Q: The target is a DUF7659 family protein from Vibrio: MKSFQSYTQDKLRTVFKDMGAFFAFSNRQFNEARQEGVEYVALDAGLVVPKGNEQETLARLEQINKEAVSAFLKDHDKESIILDSLRNYECFYTGDISDCVDEMKGFNITEQEVMEVFFLRGTQLNDI
The starting design is a 76-residue minibinder: MNLKSFFDEEDLEVLKEAADDFKDAVEDITDEEELEKAGKKLLRRVAKSVSSASANLMKLIFLQLIDEAKERIKNS

This is the structural model for those sequences.
């Protein structure tokens, strides 16, 4: 199964490059990354963009996410996506599906759908 | 549109803290396995901190942060 990151990585690099976006969590990081003569605005969560690029950057990021989620769900069935997450978080070992449920929210996969896969495959005694 | 329109104020504060902690943790990491652990911790905090469809947008943004840290190690 292809990772979700593989659907987004190149597009994200392109948006950050095209928009001049970067992360800065201190004045030192900002001063190291900035270009002289360019005015910046800080978006929340440490994301910094040249003034005037705020809306386009966010719009392109939102579009990337929508396209990546759509492509990911088209390329993989829901059971496979859920099962990979359940294994990644070791849910069959711990008995706790909460990490998987949280991750699946981003793919509009419900807790009930996660529970159904968990119980179906849990009774089959998963192996690695 | 701006980042505030996607998140409530409480979620934004938790996301900023998670990103700060990640940057501090990876500043001196040179081992790819340690970086992978730090990246998983960041994404797990994001997933637990927000309950809206906008959570995936912030996770998407932080995948770029993780990718940048990986490139730093690759080039060191």
């Amino acid at each position: 199964m292809k990772s979700f990151q593989s659907y987004t990585q190149d597009k994200l690099r392109t948006v950050f490059k095209d928009m001049g976006a970067f992360f800065a969590f201190s004045n030192r990081q900002f001063n190291e990354a900035r270009q002289e003569g360019v005015e910046y605005v800080a978006l929340d969560a440490g994301l910094v963009v040249p003034k005037g690029n705020e809306q386009e950057t966010l719009a392109r990021l939102e579009q990337i996410n929508k396209e990546a989620v759509s492509a990911f769900l088209k390329d993989h069935d829901k059971e496979s996506i859920i099962l990979d997450s359940l294994r990644n978080y070791e849910c069959f070992y711990t008995g706790d599906i909460s990490d998987c449920v949280d991750e699946m929210k981003g793919f509009n996969i419900t807790e009930q759908e996660v529970m159904e896969v968990f119980f179906l495959r849990g009774t089959q005694l998963n192996d690695i | 549109m701006n980042l505030k329109s996607f998140f409530d104020e409480e979620d934004l504060e938790v996301l900023k803290e998670a990103a700060d902690d990640f940057k501090d943790a990876v500043e001196d990491i040179t081992d790819e396995e340690e970086l992978e652990k730090a990246g998983k911790k960041l994404l797990r905090r994001v997933a637990k901190s927000v309950s809206s469809a906008s959570a995936n947008l912030m996770k998407l943004i932080f995948l770029q942060l993780i990718d940048e840290a990986k490139e730093r190690i690759k080039n060191s």
Where do they meet?

A: Mostly along the binder's third helix, which lies against a hydrophobic surface that includes target Leu12, Phe16, Phe23 and Leu61. The first helix reaches target Phe25 and Asp44, and the second faces the acidic target residues Asp99 and Asp102. All structures and binding outcomes here are computed, not measured.

Q: Take the best design so far as the parent sequence each time. What happens with Ala19Val and Phe62Tyr in the binder?

A: That candidate is inferior by the score. Ala19, in the first helix, rests on target Phe25, while Phe62, in the third, meets target Phe23 and Ala45. With both mutations, no reliable binding mode emerges. The branched valine or the added hydroxyl may crowd these target loops.

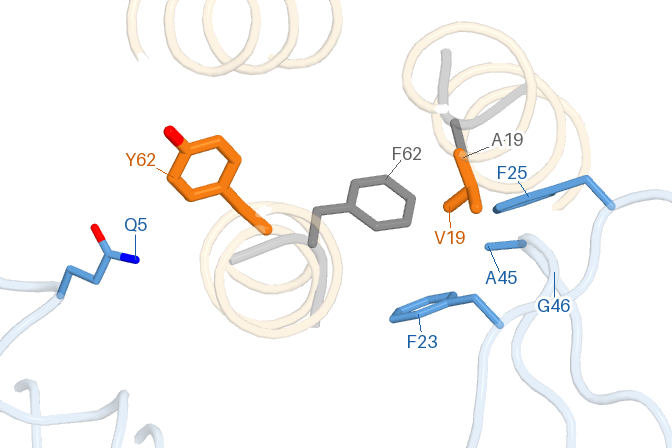
Ala19Val and Phe62Tyr overlaid on the parent's pose near target Phe23, Phe25 and Ala45, with old side chains gray, new ones orange and target residues blue. Each close-up shows one of several predicted models, with close polar atoms joined by dashes; the text goes by what most predictions agree on, which may be fewer bonds.

Q: What about Lys23Ala?

A: It is superior by the score and becomes the parent sequence. This first-helix position touches target Phe25 before and after, so a methyl group seems sufficient, and may suit the ring better than a long, charged chain. Binder Ala19 also gains contact with target Ala45, and binder Ser52 with target Lys105.

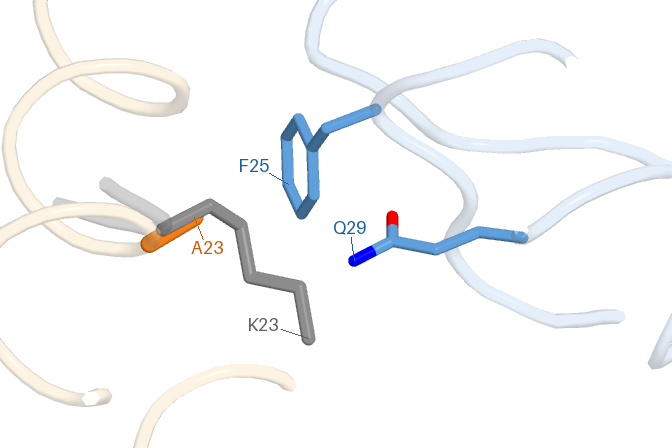
Lys23Ala beside target Phe25 and Gln29.

Q: And Leu57Phe with Leu60Ala?

A: By the score, the pair is far inferior. Both third-helix leucines touch target Leu61, and Leu60 also reaches target Thr8, Leu12, Ile64 and Asn65. The candidate cannot be placed with confidence. Alanine may underfill that pocket, or phenylalanine may be too bulky beside it.

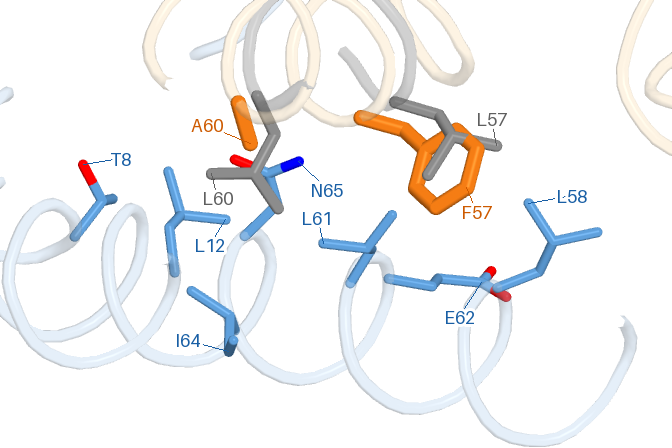
Leu57Phe and Leu60Ala among target Thr8, Leu12, Leu61, Ile64 and Asn65.

Q: How do Lys16His and Gln64Phe fare?

A: They are far inferior by the score. Lys16, in the first helix, forms a salt bridge with target Asp44, and Gln64, in the third, lies against target Leu12, Phe16 and Phe23. The new complex is uncertain. Mostly neutral histidine would weaken the charge pairing, and a phenyl ring may not fit despite its hydrophobic neighbours.

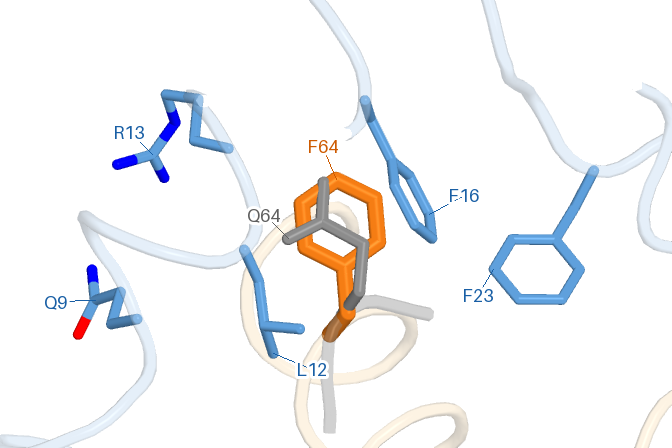
Gln64Phe facing target Leu12, Arg13, Phe16 and Phe23.

Q: What comes of Lys40Gln plus Lys59Ile?

A: The result is far inferior by the score. Lys40, in the second helix, hydrogen-bonds to target Asn88, while Lys59, in the third, only grazes target Glu103. No dependable pose remains. Losing positive charge near an acidic part of the target could be responsible, though the pair does not show which lysine matters.

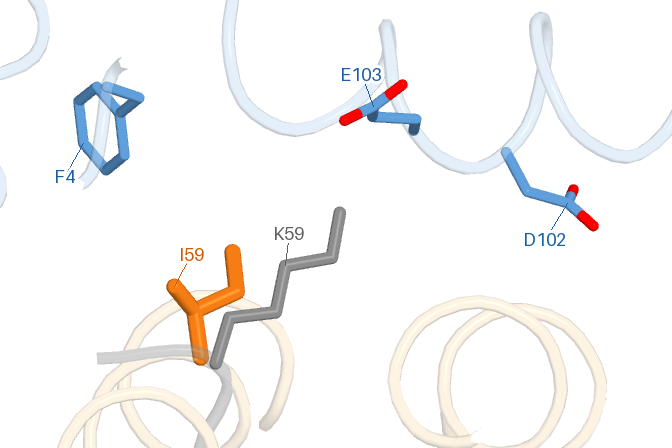
Lys59Ile overlaid on the parent's pose near target Phe4, Asp102 and Glu103.

Q: What does Leu63Trp do?

A: It makes the design inferior by the score. Either side chain at this third-helix position lies against target Gln5, so the large ring finds no additional partner. Binder Phe6 gains contact with target Glu62, and binder Asp67 a hydrogen bond to target Gln9, but these gains do not explain the decline.

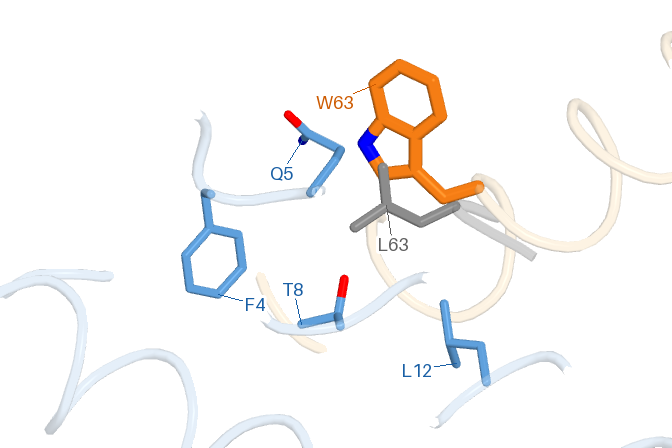
Leu63Trp near target Phe4, Gln5, Thr8 and Leu12.

Q: And Gln64Glu together with Asp67Ser?

A: That combination is far inferior by the score, with no trustworthy pose. Glutamate would put a charge against the hydrophobic target residues Leu12, Phe16 and Phe23, where shedding water is costly. One helical turn along, Asp67 touches target Gln9 and forms a salt bridge with target Arg13, which serine cannot do. Either change could hurt.

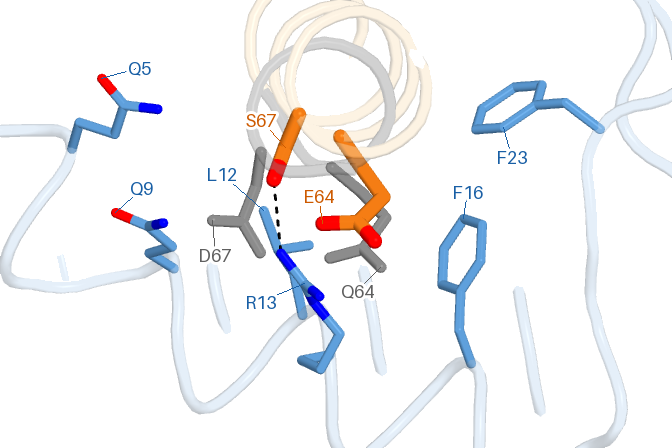
Gln64Glu and Asp67Ser with target Gln9, Leu12, Arg13, Phe16 and Phe23.

Q: How about Met1Ser and Glu13Gln?

A: This candidate is inferior by the score. At the binder's tip, methionine brushes target Gln55, whereas serine brushes target Leu43. Position 13, in the first helix, has no lasting target contact in either form. The contacts offer no clear cause.

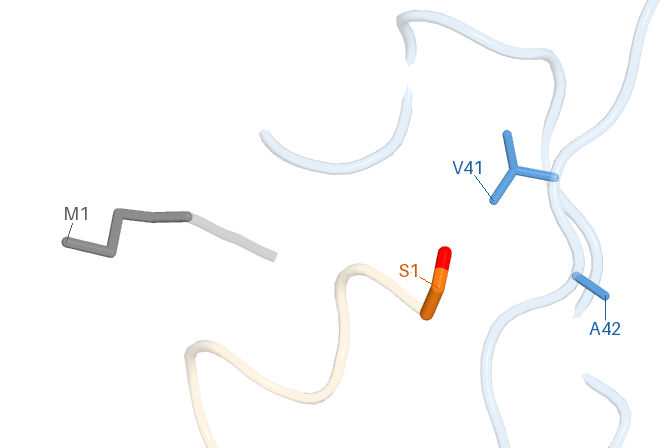
Met1Ser near target Val41 and Ala42, with the parent overlaid on the new pose.

Q: What is the outcome for Leu15Ile with Ala19Lys?

A: Far inferior, by the score. In the first helix, Ile15 sits more firmly against target Ala45 than leucine does, and Lys19 keeps alanine's contacts with target Phe25 and Ala45. Binder Asp67 adds a hydrogen bond to target Gln9. Lysine's size and charge may suit this nonpolar spot poorly. A size limit would also fit Ala19Val, but neither mutation appears alone.

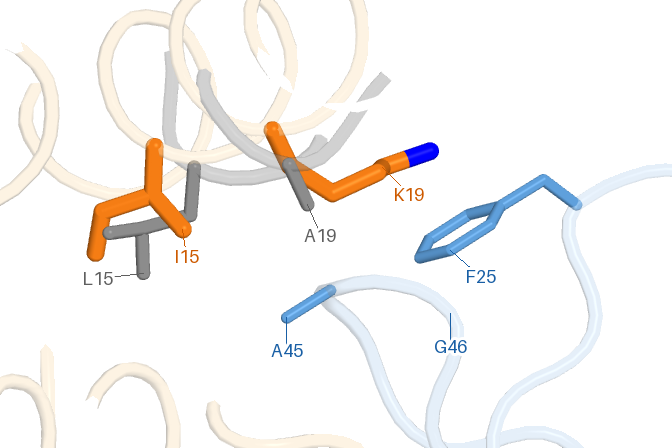
Leu15Ile and Ala19Lys beside target Phe25, Ala45 and Gly46.

Q: And Lys48Leu?

A: Leucine is inferior by the score. From the second helix, Lys48 lightly touches target Asp99 and Asp102, and leucine retains only the faint Asp102 contact. Positive charge probably helps near these carboxylates even without tight pairing. New hydrogen bonds from binder Asn56 and Asp67 to target Asn65 and Gln9, respectively, do not compensate.

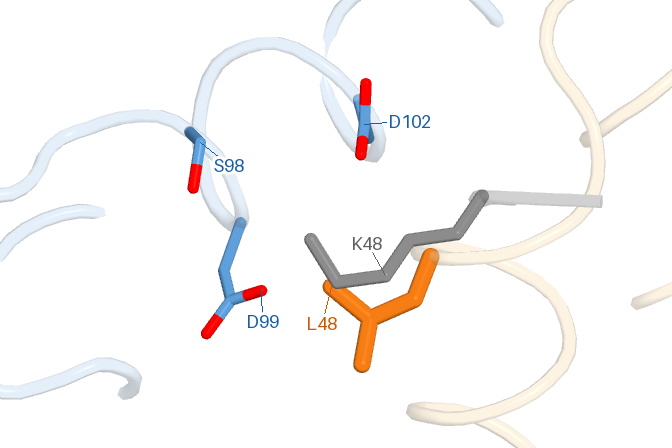
Lys48Leu opposite target Ser98, Asp99 and Asp102.

Q: What happens with Leu60Val and Glu68Gln?

A: Together they are superior by the score, and both enter the parent sequence. Val60 keeps target Thr8, Leu12 and Asn65, gives up target Leu61 and Ile64, and picks up target Phe4. Further along the third helix, Glu68 simply rests on target Phe23, whereas Gln68 hydrogen-bonds to its backbone, plausibly because an amide can donate a hydrogen bond and a carboxylate cannot. Elsewhere, binder Phe6, Lys16 and Asn56 gain contacts with target Glu62, Ala45 and Asn65, respectively. Neither mutation can take sole credit.

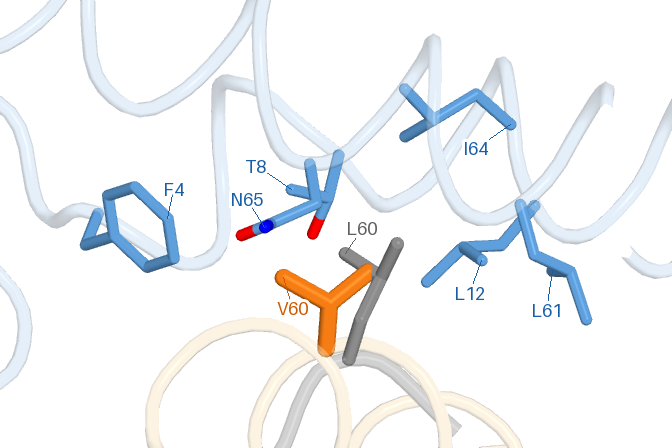
Leu60Val among target Phe4, Thr8, Leu12, Leu61, Ile64 and Asn65.

Q: How do Lys59Asn and Ile61Phe compare?

A: By the score they are far inferior. In the current parent sequence, Lys59 forms a salt bridge with target Glu103, while Asn59 hydrogen-bonds to target Gln5 instead. Its third-helix neighbour Ile61 touches target Phe23 and Leu61, while Phe61 meets target Phe23, Phe25 and Gln29. The whole binder sits differently, perhaps through the lost charge pair, the added bulk or both.

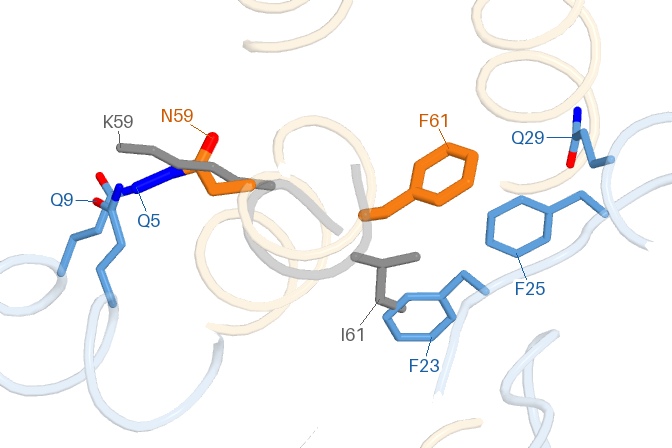
Lys59Asn and Ile61Phe near target Gln5, Phe23, Phe25 and Gln29, with the parent overlaid on the new pose.

Q: What about Lys59Gln alone?

A: It is far inferior by the score. Glutamine loses the salt bridge to target Glu103 and finds no stable partner. Binder Arg44 also loses its packing against target Asp99, as does binder Leu63 against target Phe4. This isolates position 59 and suggests that polarity is no substitute for lysine's charge and reach.

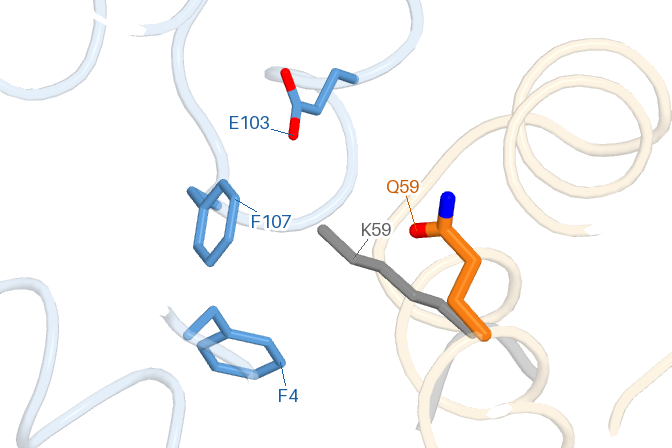
Lys59Gln near target Phe4, Glu103 and Phe107.

Q: And Val60His?

A: Histidine proves far inferior by the score. Valine nestles among target Phe4, Thr8, Leu12 and Asn65, but the candidate has no convincing placement. A larger, polar ring probably fits badly in a pocket that accepts leucine and valine.

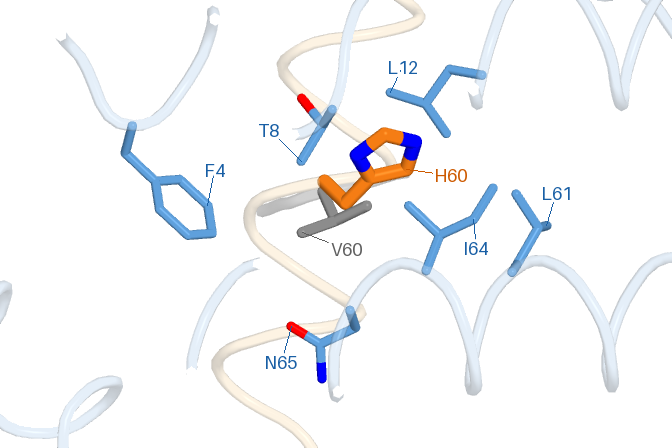
Val60His overlaid on the parent's pose among target Phe4, Thr8, Leu12 and Asn65.

Q: What do Phe6Leu and Gln64Ala give?

A: A candidate that is superior by the score, so both carry forward. Leu6, in the binder's opening loop, keeps contact with target Leu58 and Glu62. Ala64 still touches target Leu12, Phe16 and Phe23, possibly sparing the cost of burying an amide, though the mutations' effects cannot be separated. Binder Leu15 gains contact with target Ala45, while binder Lys16, Val60 and Ile61 lose target Ala45, Thr8 and Leu61, respectively.

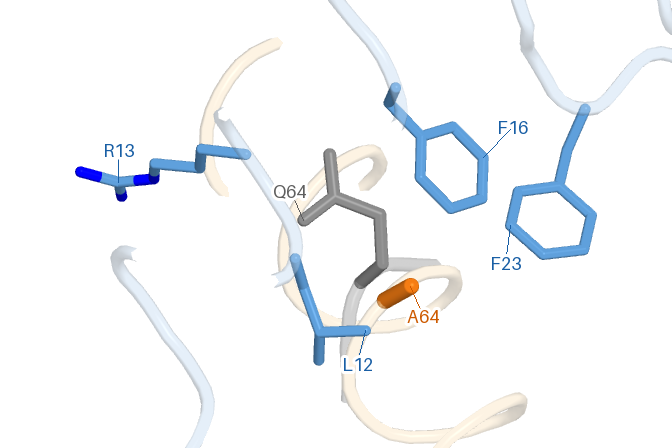
Gln64Ala facing target Leu12, Arg13, Phe16 and Phe23.

Q: How does Lys59Glu fare?

A: The charge reversal is far inferior by the score. Lysine lies against target Phe4 and pairs with target Glu103, whereas glutamate leaves the pose unresolved. It would be expected to repel Glu103, and a need for positive charge fits the isoleucine, asparagine and glutamine candidates too.

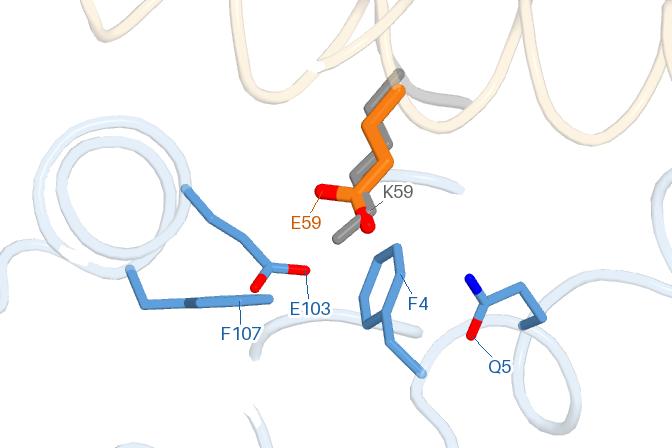
Lys59Glu overlaid on the parent's pose near target Phe4, Gln5, Glu103 and Phe107.

Q: And Ala64Met?

A: By the score, methionine is inferior. It keeps alanine's contacts with target Leu12, Phe16 and Phe23 and adds target Arg13. Among several shifts elsewhere, binder Lys59 loses both target Phe4 and its salt bridge to target Glu103. Extra bulk may nudge the helix, consistent with the phenylalanine and glutamate results here.

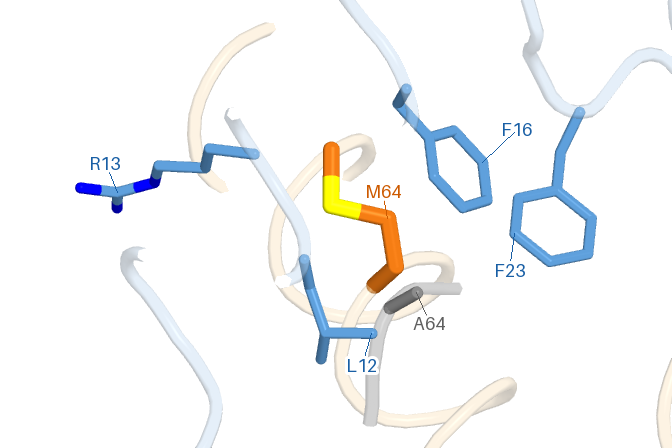
Ala64Met facing target Leu12, Arg13, Phe16 and Phe23.

Q: What does Ala47Gln do?

A: It is superior by the score and is kept. From the second helix, alanine touches only target Asp102. Glutamine retains that, reaches target Glu103, and makes a hydrogen bond to target Tyr89 and a backbone hydrogen bond with target Lys105. A longer, neutral amide seems well suited to this polar patch. Elsewhere, binder Asn2 and Leu3 engage target Leu43 and binder Lys16 regains target Ala45, while binder Arg44 and Leu63 lose packing against target Asp99 and Phe4, respectively.

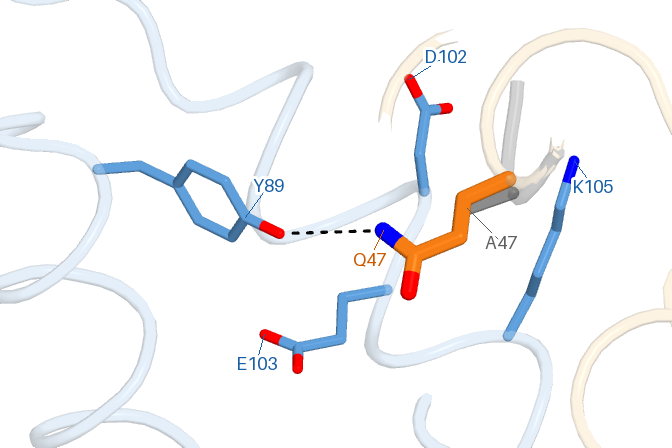
Ala47Gln beside target Tyr89, Asp102, Glu103 and Lys105.

Q: Which design is best overall?

A: The one carrying Phe6Leu, Lys23Ala, Ala47Gln, Leu60Val, Gln64Ala and Glu68Gln. It is far superior to the start by the score, and its interface is predicted with confidence. Its sequence is: MNLKSLFDEEDLEVLKEAADDFADAVEDITDEEELEKAGKKLLRRVQKSVSSASANLMKVIFLALIDQAKERIKNS

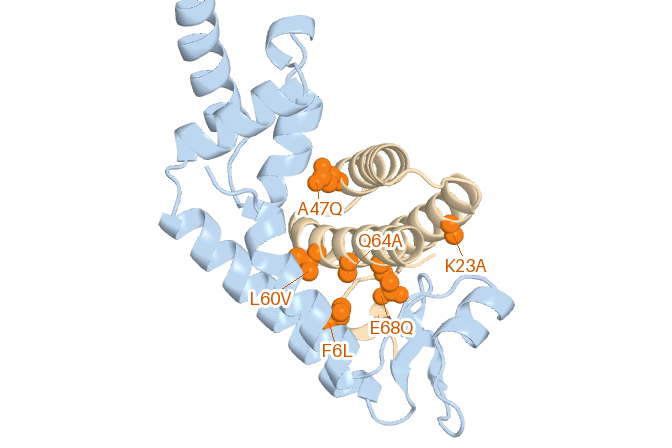
The whole final complex, with the target pale blue, the binder pale orange and side chains that differ from the start as orange spheres.

Q: So what does this target want from a binder?

A: The predictions favor compact nonpolar side chains against its hydrophobic face: binder Val60 and Ala64 around target Leu12, and binder Ala19 and Ala23 on target Phe25. Binder Ile61 and Leu65 cover target Phe23. Of these choices, only Ala23 is an isolated improvement, although Val60 and Ala64 each outperform a larger single replacement.

Around that core, they favor complementary charges and hydrogen bonds. Binder Lys59 opposite target Glu103 has the clearest support, followed by binder Gln47 reaching target Tyr89 and binder Lys48 near the target's aspartates. Evidence for binder Lys16 at target Asp44, binder Asp67 at target Arg13 and binder Gln68 at the backbone of target Phe23 comes only from paired mutations.

For predicted binding, avoid removing the binder's positive charge at 48 or 59, adding bulk at 19, 63 or 64, or placing strongly polar groups at 60 or 64.